Side-chain recognition of a helical surface on ClpS

The binder covered a helical patch on the ATP-dependent Clp protease adapter protein ClpS from Verrucomicrobiae, a surface with charged residues at one end and histidine, leucine and tyrosine further along. All structures and outcomes here came from a predictive model, and real binding may differ.

Target sequence: MPSQTLTTPVQSPESKIKEAFERGWAVIVWNDPVNLMSYVVFVFMKVLAFTKEKATHHMLQVHYTGKSCVAVETREKAELYYQQLQAHGLTVTLEPVEP

Starting minibinder, 91 residues: QLSLSSPEEARELASMMLSAVFGEEEEGGGGAFGIEASEADIRAFAEFLAAALRANYTAEAKELLDRLKRRLSERSFRSLFDRSQEFIDRQ

Backbone model:
Amino acid sequence: MPSQTLTTPVQSPESKIKEAFERGWAVIVWNDPVNLMSYVVFVFMKVLAFTKEKATHHMLQVHYTGKSCVAVETREKAELYYQQLQAHGLTVTLEPVEP
Amino acid sequence: QLSLSSPEEARELASMMLSAVFGEEEEGGGGAFGIEASEADIRAFAEFLAAALRANYTAEAKELLDRLKRRLSERSFRSLFDRSQEFIDRQ
């Protein structure tokens, strides 16, 4: 994506609409007894670039509370994480985060 | 900043914190509903959890979590993870 705003006559209205569509989306991982704790940690480190400390924390939250929000991103990036986590066998959902 | 030098130190500190908050009785903490722990106690447990994970003492972290899940209300237990995430994200 370009790093700077384009200057066109309708740039402002389109920017507001684009900003509204870029609302945050939460990537939620759910407890799934099929997956070993060590495997979940590995996936979090690989897909989300988490440290082992952070990955283990999120894994423990999944295990003990049933779910964990592992990212809040734009829709496009959240969908990418969703697809990658799901492809690794995790149970994942996306939820919009209200402003 | 809390730093844990060994798994034994982690277990000893966790035992002391549990006794300080719940007393020595294993089953006497929260009864049927669990305890709504103070924010200060939750923060202390959260800091311990973060320190244990930083030191890679995952077994000791799990042992504490097992004990806390049995004694704390669901609200207090969930808030523990929110507080520990703050410690982890700042480091």

Three binder helices met the patch. L53 of helix 2 and L65 of helix 3 touched target L60, while F81 of helix 4 spanned target H57, L60, Q61, Y64 and T65. Binder R54 and D89 formed salt bridges with target E53 and K54, respectively. Each candidate carried substitutions in the binder and was compared with the current lead, initially this starting design.

1. L65->I/Q85->Y had a negative predicted effect. In helix 4, Y85 added hydrogen bonds to target H57, H58 and Q61, where glutamine had only rested against H57. In helix 3, however, I65 lost target L60, and the hydrogen bonds from binder K62 and S84 disappeared. The new contacts apparently did not repay these losses.

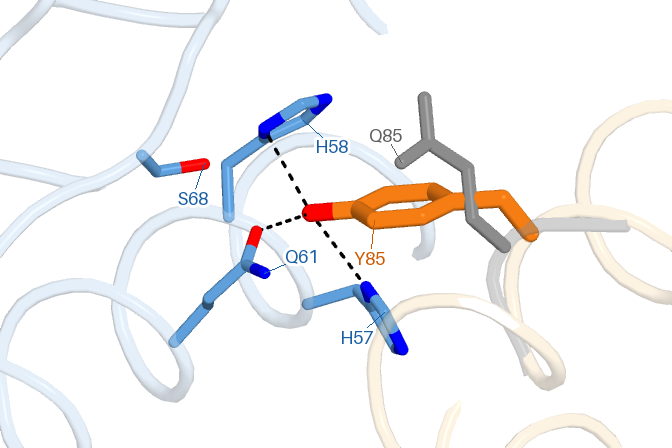
Q85->Y beside target H57, H58, Q61 and S68, with the old side chain gray, the new one orange and target residues blue. Each close-up shows one of several predicted models, with close polar atoms joined by dashes; the text follows the consensus of the predictions, so the two can differ.

2. For L49->M/K69->F, the predicted effect was strongly negative. K69 in helix 3 had donated a hydrogen bond to the backbone of target Y64, which a phenylalanine side chain cannot do, and F69 found no lasting contact. Position 49 in helix 2 remained marginal. The binder shifted, and its K62 left target L60.

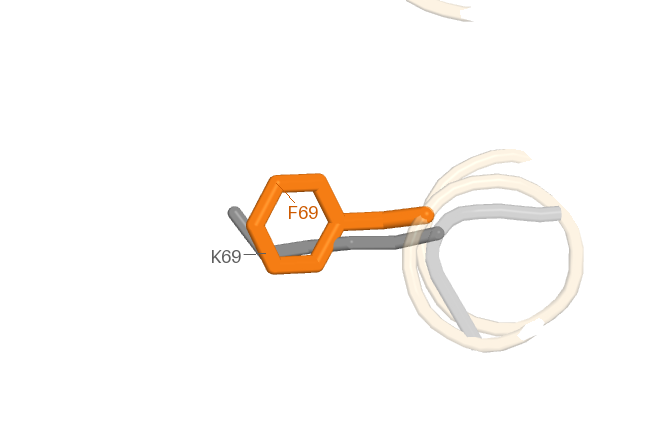
K69->F, with the old binder overlaid on the new pose.

3. D66->L/F81->N produced a large negative predicted effect, and the model could no longer place the binder reliably. The pair removed both the hydrogen bond from D66 to target Y64 and the broad aromatic surface of F81. Either loss could have been responsible.

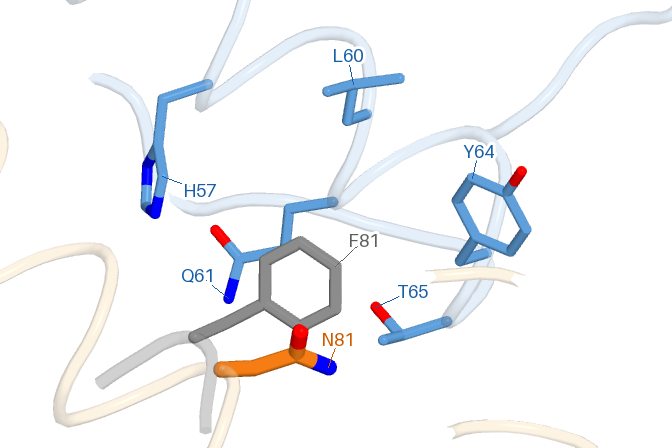
F81->N, overlaid on the lead's pose, with target H57, L60, Q61, Y64 and T65.

4. The predicted effect of I88->Y was negative. Near the end of helix 4, tyrosine lay against target E53, K54 and H57, just as isoleucine had. The contacts did not explain the difference, although a compact aliphatic group may fit there better than a long ring.

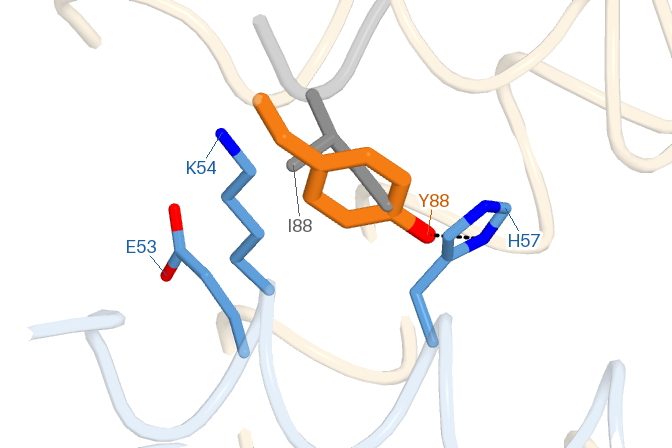
I88->Y with target E53, K54 and H57.

5. F81->L, on its own, had a strongly negative predicted effect. With leucine replacing the ring that reached from target H57 to T65, no dependable binding arrangement emerged. Since leucine is also nonpolar, the site probably required the size or flat shape of phenylalanine as well.

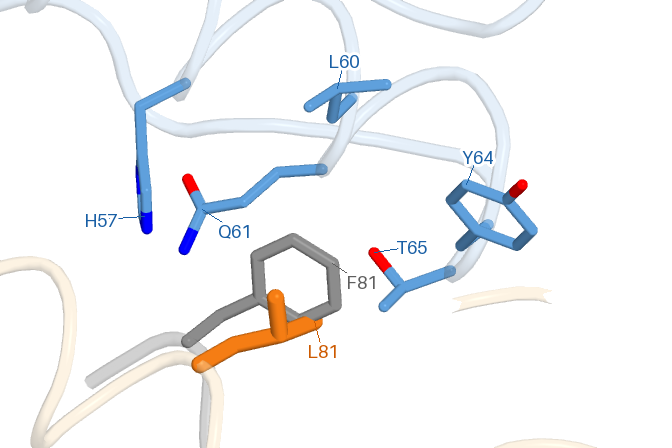
F81->L with target H57, L60, Q61, Y64 and T65.

6. With S84->T/F87->L, both in helix 4, the predicted effect was positive, and the candidate became the current lead. S84 had hydrogen-bonded to target H57, whereas T84 packed against it, perhaps helped by its extra methyl group. Position 87 had no steady target contact before or after. The two contributions could not be separated.

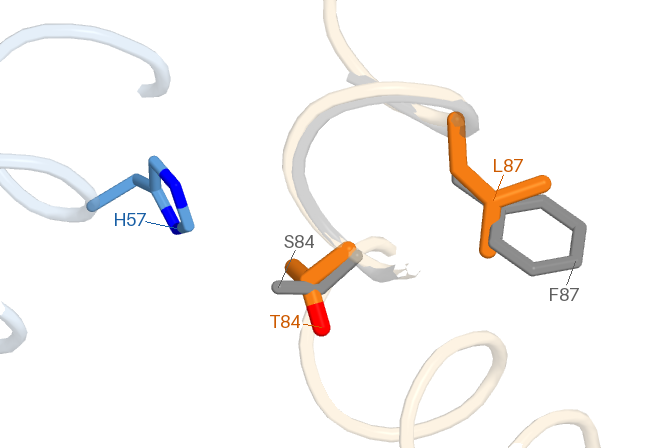
S84->T/F87->L with target H57.

7. R78->D was strongly negative in its predicted effect, leaving the binder's placement uncertain. In the current lead, this helix 4 arginine hydrogen-bonded to the backbone of target T65. Aspartate is much shorter and cannot donate to a backbone carbonyl, which plausibly explained the result.

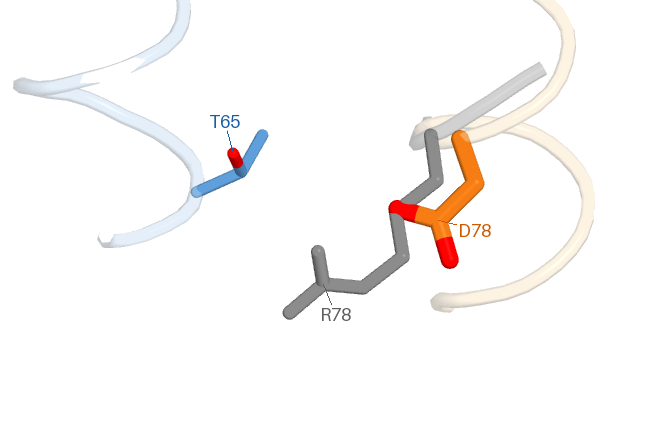
R78->D, overlaid on the lead's pose, with target T65.

8. M16->A/E27->D gave a positive predicted effect and was carried forward in the current lead. Neither position 16 in helix 1 nor position 27 in a loop held a steady contact with the target in either form. Any benefit was presumably indirect, perhaps through the binder's own fold.

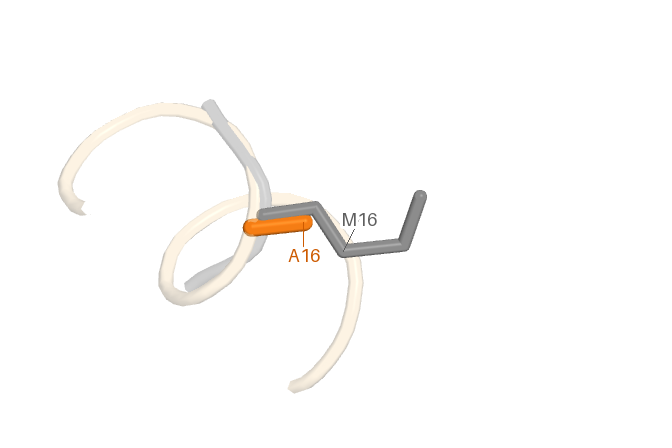
M16->A, with no target residue near enough to be drawn.

9. A large negative predicted effect followed L65->E/K69->T, with no trustworthy model of the complex. Glutamate put a charge where leucine had covered target L60 and Y64, and threonine was probably too short to reach the target backbone as lysine had. Both changes may have loosened helix 3.

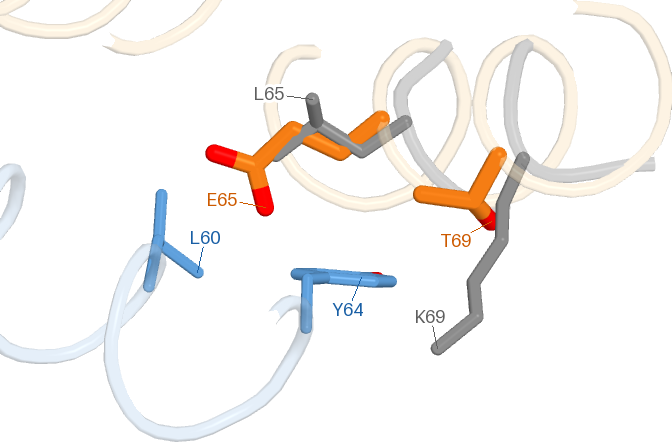
L65->E/K69->T, overlaid on the lead's pose, with target L60 and Y64.

10. For F77->L/I88->N, the predicted effect was heavily negative, and the binder had no well-defined position. F77 had lain against target Y64 and T65, and I88 against target E53, K54 and H57. A smaller residue at one end of helix 4 and a polar one at the other likely eroded this packing.

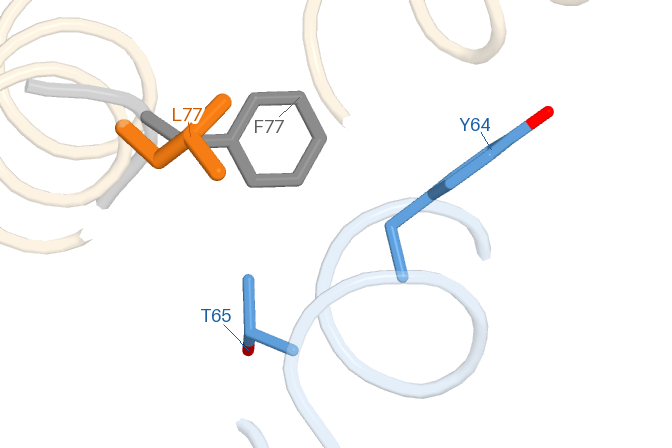
F77->L, overlaid on the lead's pose, with target Y64 and T65.

11. G29->P had an essentially neutral predicted effect and was not retained. Proline restricts a backbone far more than glycine does, but this loop position made no sustained target contact with either residue.

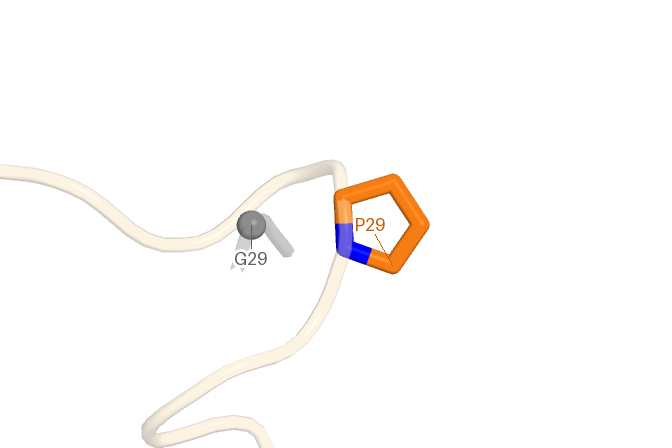
G29->P, with the old binder overlaid on the new pose.

12. The predicted effect of F81->R was strongly negative, and the docking became unreliable. Arginine is large, but it brought a flexible chain and a charge to the site beside target L60 and Y64. Together with the leucine result, this suggested a need for both bulk and a nonpolar aromatic face.

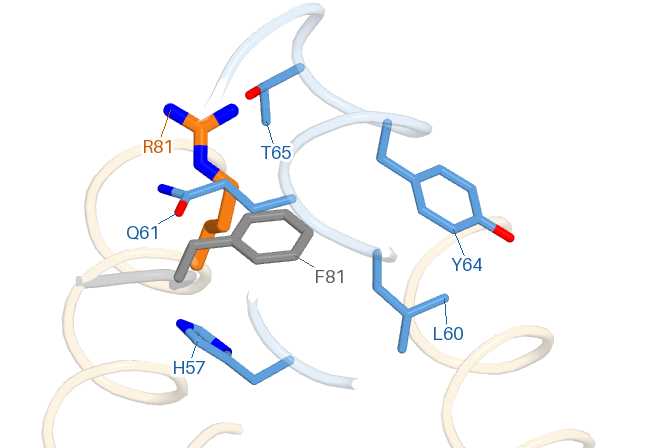
F81->R, overlaid on the lead's pose, with target H57, L60, Q61, Y64 and T65.

13. F77->Q/I88->L also had a large negative predicted effect, with no convincing placement. Glutamine removed the ring beside target Y64 and T65, while leucine changed the branching next to target H57. The loss of F77, shared with candidate 10, was a reasonable suspect, but it was never tested alone.

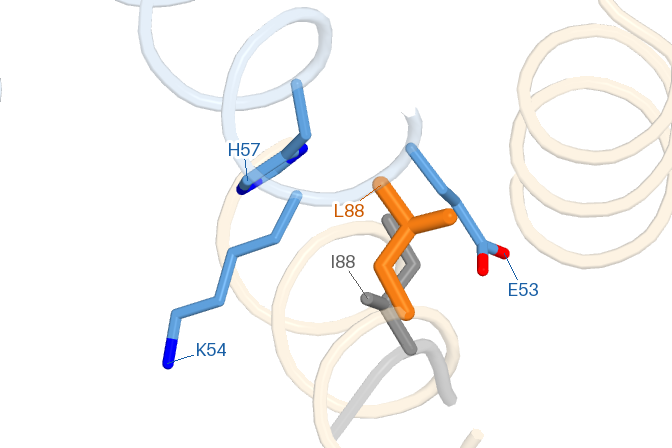
I88->L, overlaid on the lead's pose, with target E53, K54 and H57.

14. With K62->R/L65->M, the predicted effect was negative. R62 kept lysine's contacts with target M37 and L60 and the backbone hydrogen bond to target Y64, and M65 still touched target L60 and Y64. Binder L53, however, lost target L60, suggesting that the altered helix 3 side chains disturbed the neighboring fit.

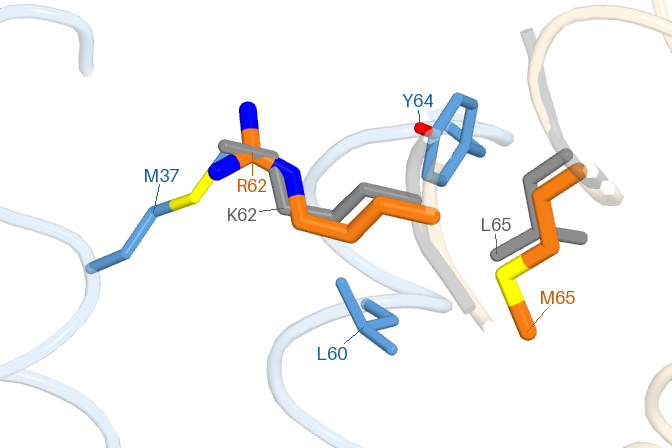
K62->R/L65->M with target M37, L60 and Y64.

15. A61->V/L65->V had a strongly negative predicted effect. Position 61 in helix 3 only grazed target L60 before and after, while the shorter V65 kept target Y64 but lost L60. Binder L53 and K62 also left that leucine, and K62 lost its backbone hydrogen bond. As with isoleucine, a beta-branched residue at 65 seemed poorly shaped to reach target L60.

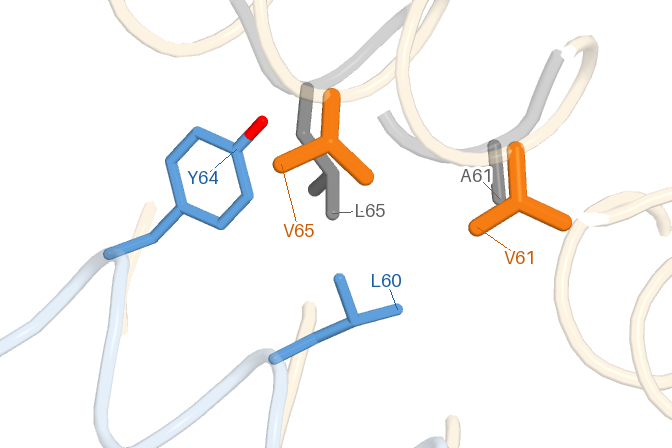
A61->V/L65->V with target L60 and Y64.

16. The predicted effect of L53->S/L65->M was negative and large. L53 had covered target T56, H57 and L60, but the small, polar serine touched only target E53 and T56. Binder M65 and K62 lost target L60, while F77 and R78 lost contacts with target T65, and binder N56 newly packed against target K52. Because M65 had reached L60 in candidate 14, serine may have driven much of the disruption.

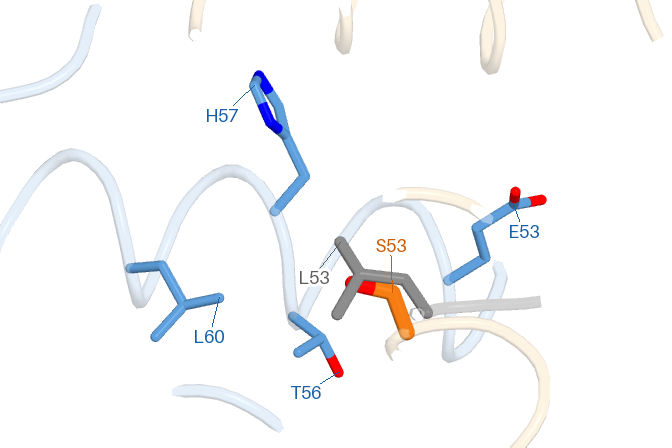
L53->S with target E53, T56, H57 and L60.

17. D82->Y/I88->V, in helix 4, brought a sharply negative predicted effect. D82 had just brushed target Q61, and Y82 made no stable contact. Valine, one carbon smaller than isoleucine, held none of the contacts with target E53, K54 and H57. The binder moved, breaking its R54 salt bridge and drawing L53 and K62 off target L60, though the cause could have been either substitution.

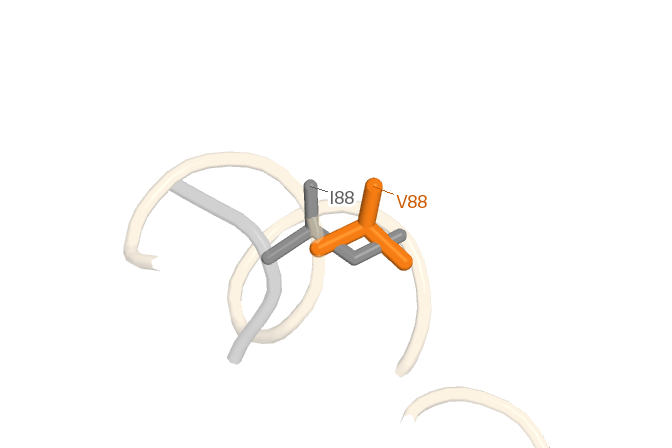
I88->V, with the old binder overlaid on the new pose.

18. K62->M had a positive predicted effect and was adopted into the current lead. Methionine preserved the contacts with target M37 and L60 and the backbone hydrogen bond to target Y64, and it added packing against that tyrosine. An uncharged chain of similar length probably suited these largely nonpolar neighbors better than lysine.

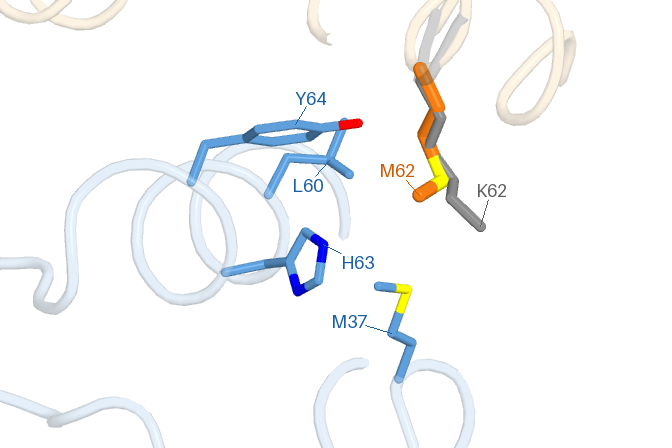
K62->M with target M37, L60, H63 and Y64.

The best design overall was candidate 18, which carried M16->A/E27->D/K62->M/S84->T/F87->L. Relative to the start, the combined predicted effect was strongly positive, and the interface was modelled with confidence.

Final sequence: QLSLSSPEEARELASAMLSAVFGEEEDGGGGAFGIEASEADIRAFAEFLAAALRANYTAEAMELLDRLKRRLSERSFRSLFDRTQELIDRQ

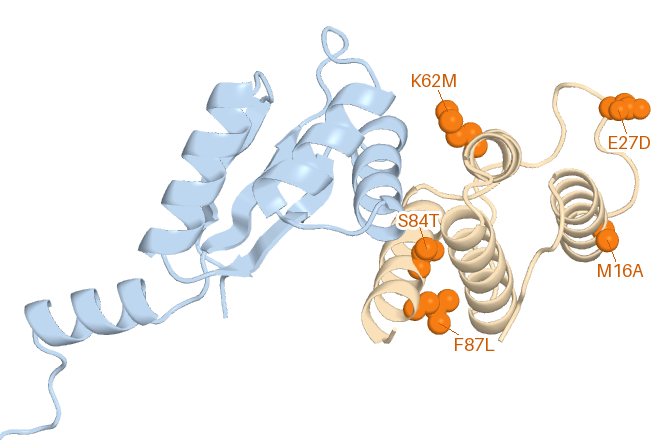
The final complex, with the target pale blue, the binder pale orange and the side chains that differ from the start as orange spheres.

On this target, the predictions favored close nonpolar packing around H57, L60 and Y64. The clearest requirement in the binder was phenylalanine at 81, where neither leucine nor arginine served. Methionine was preferred to lysine at 62, and isoleucine to tyrosine at 88. Paired substitutions gave less direct support for leucines at 53 and 65, phenylalanine at 77 and threonine at 84.

Around this core, the predictions favored a long hydrogen-bond donor, arginine, at binder position 78, facing the backbone of target T65. The best design also kept binder D66 and K69 bonded to target Y64, and the salt bridges from binder R54 and D89, although none was tested alone. The changes to avoid, on this computed evidence, were shrinking or charging the core side chains, placing an acid at 78, and gaining peripheral contacts at the expense of those with target L60.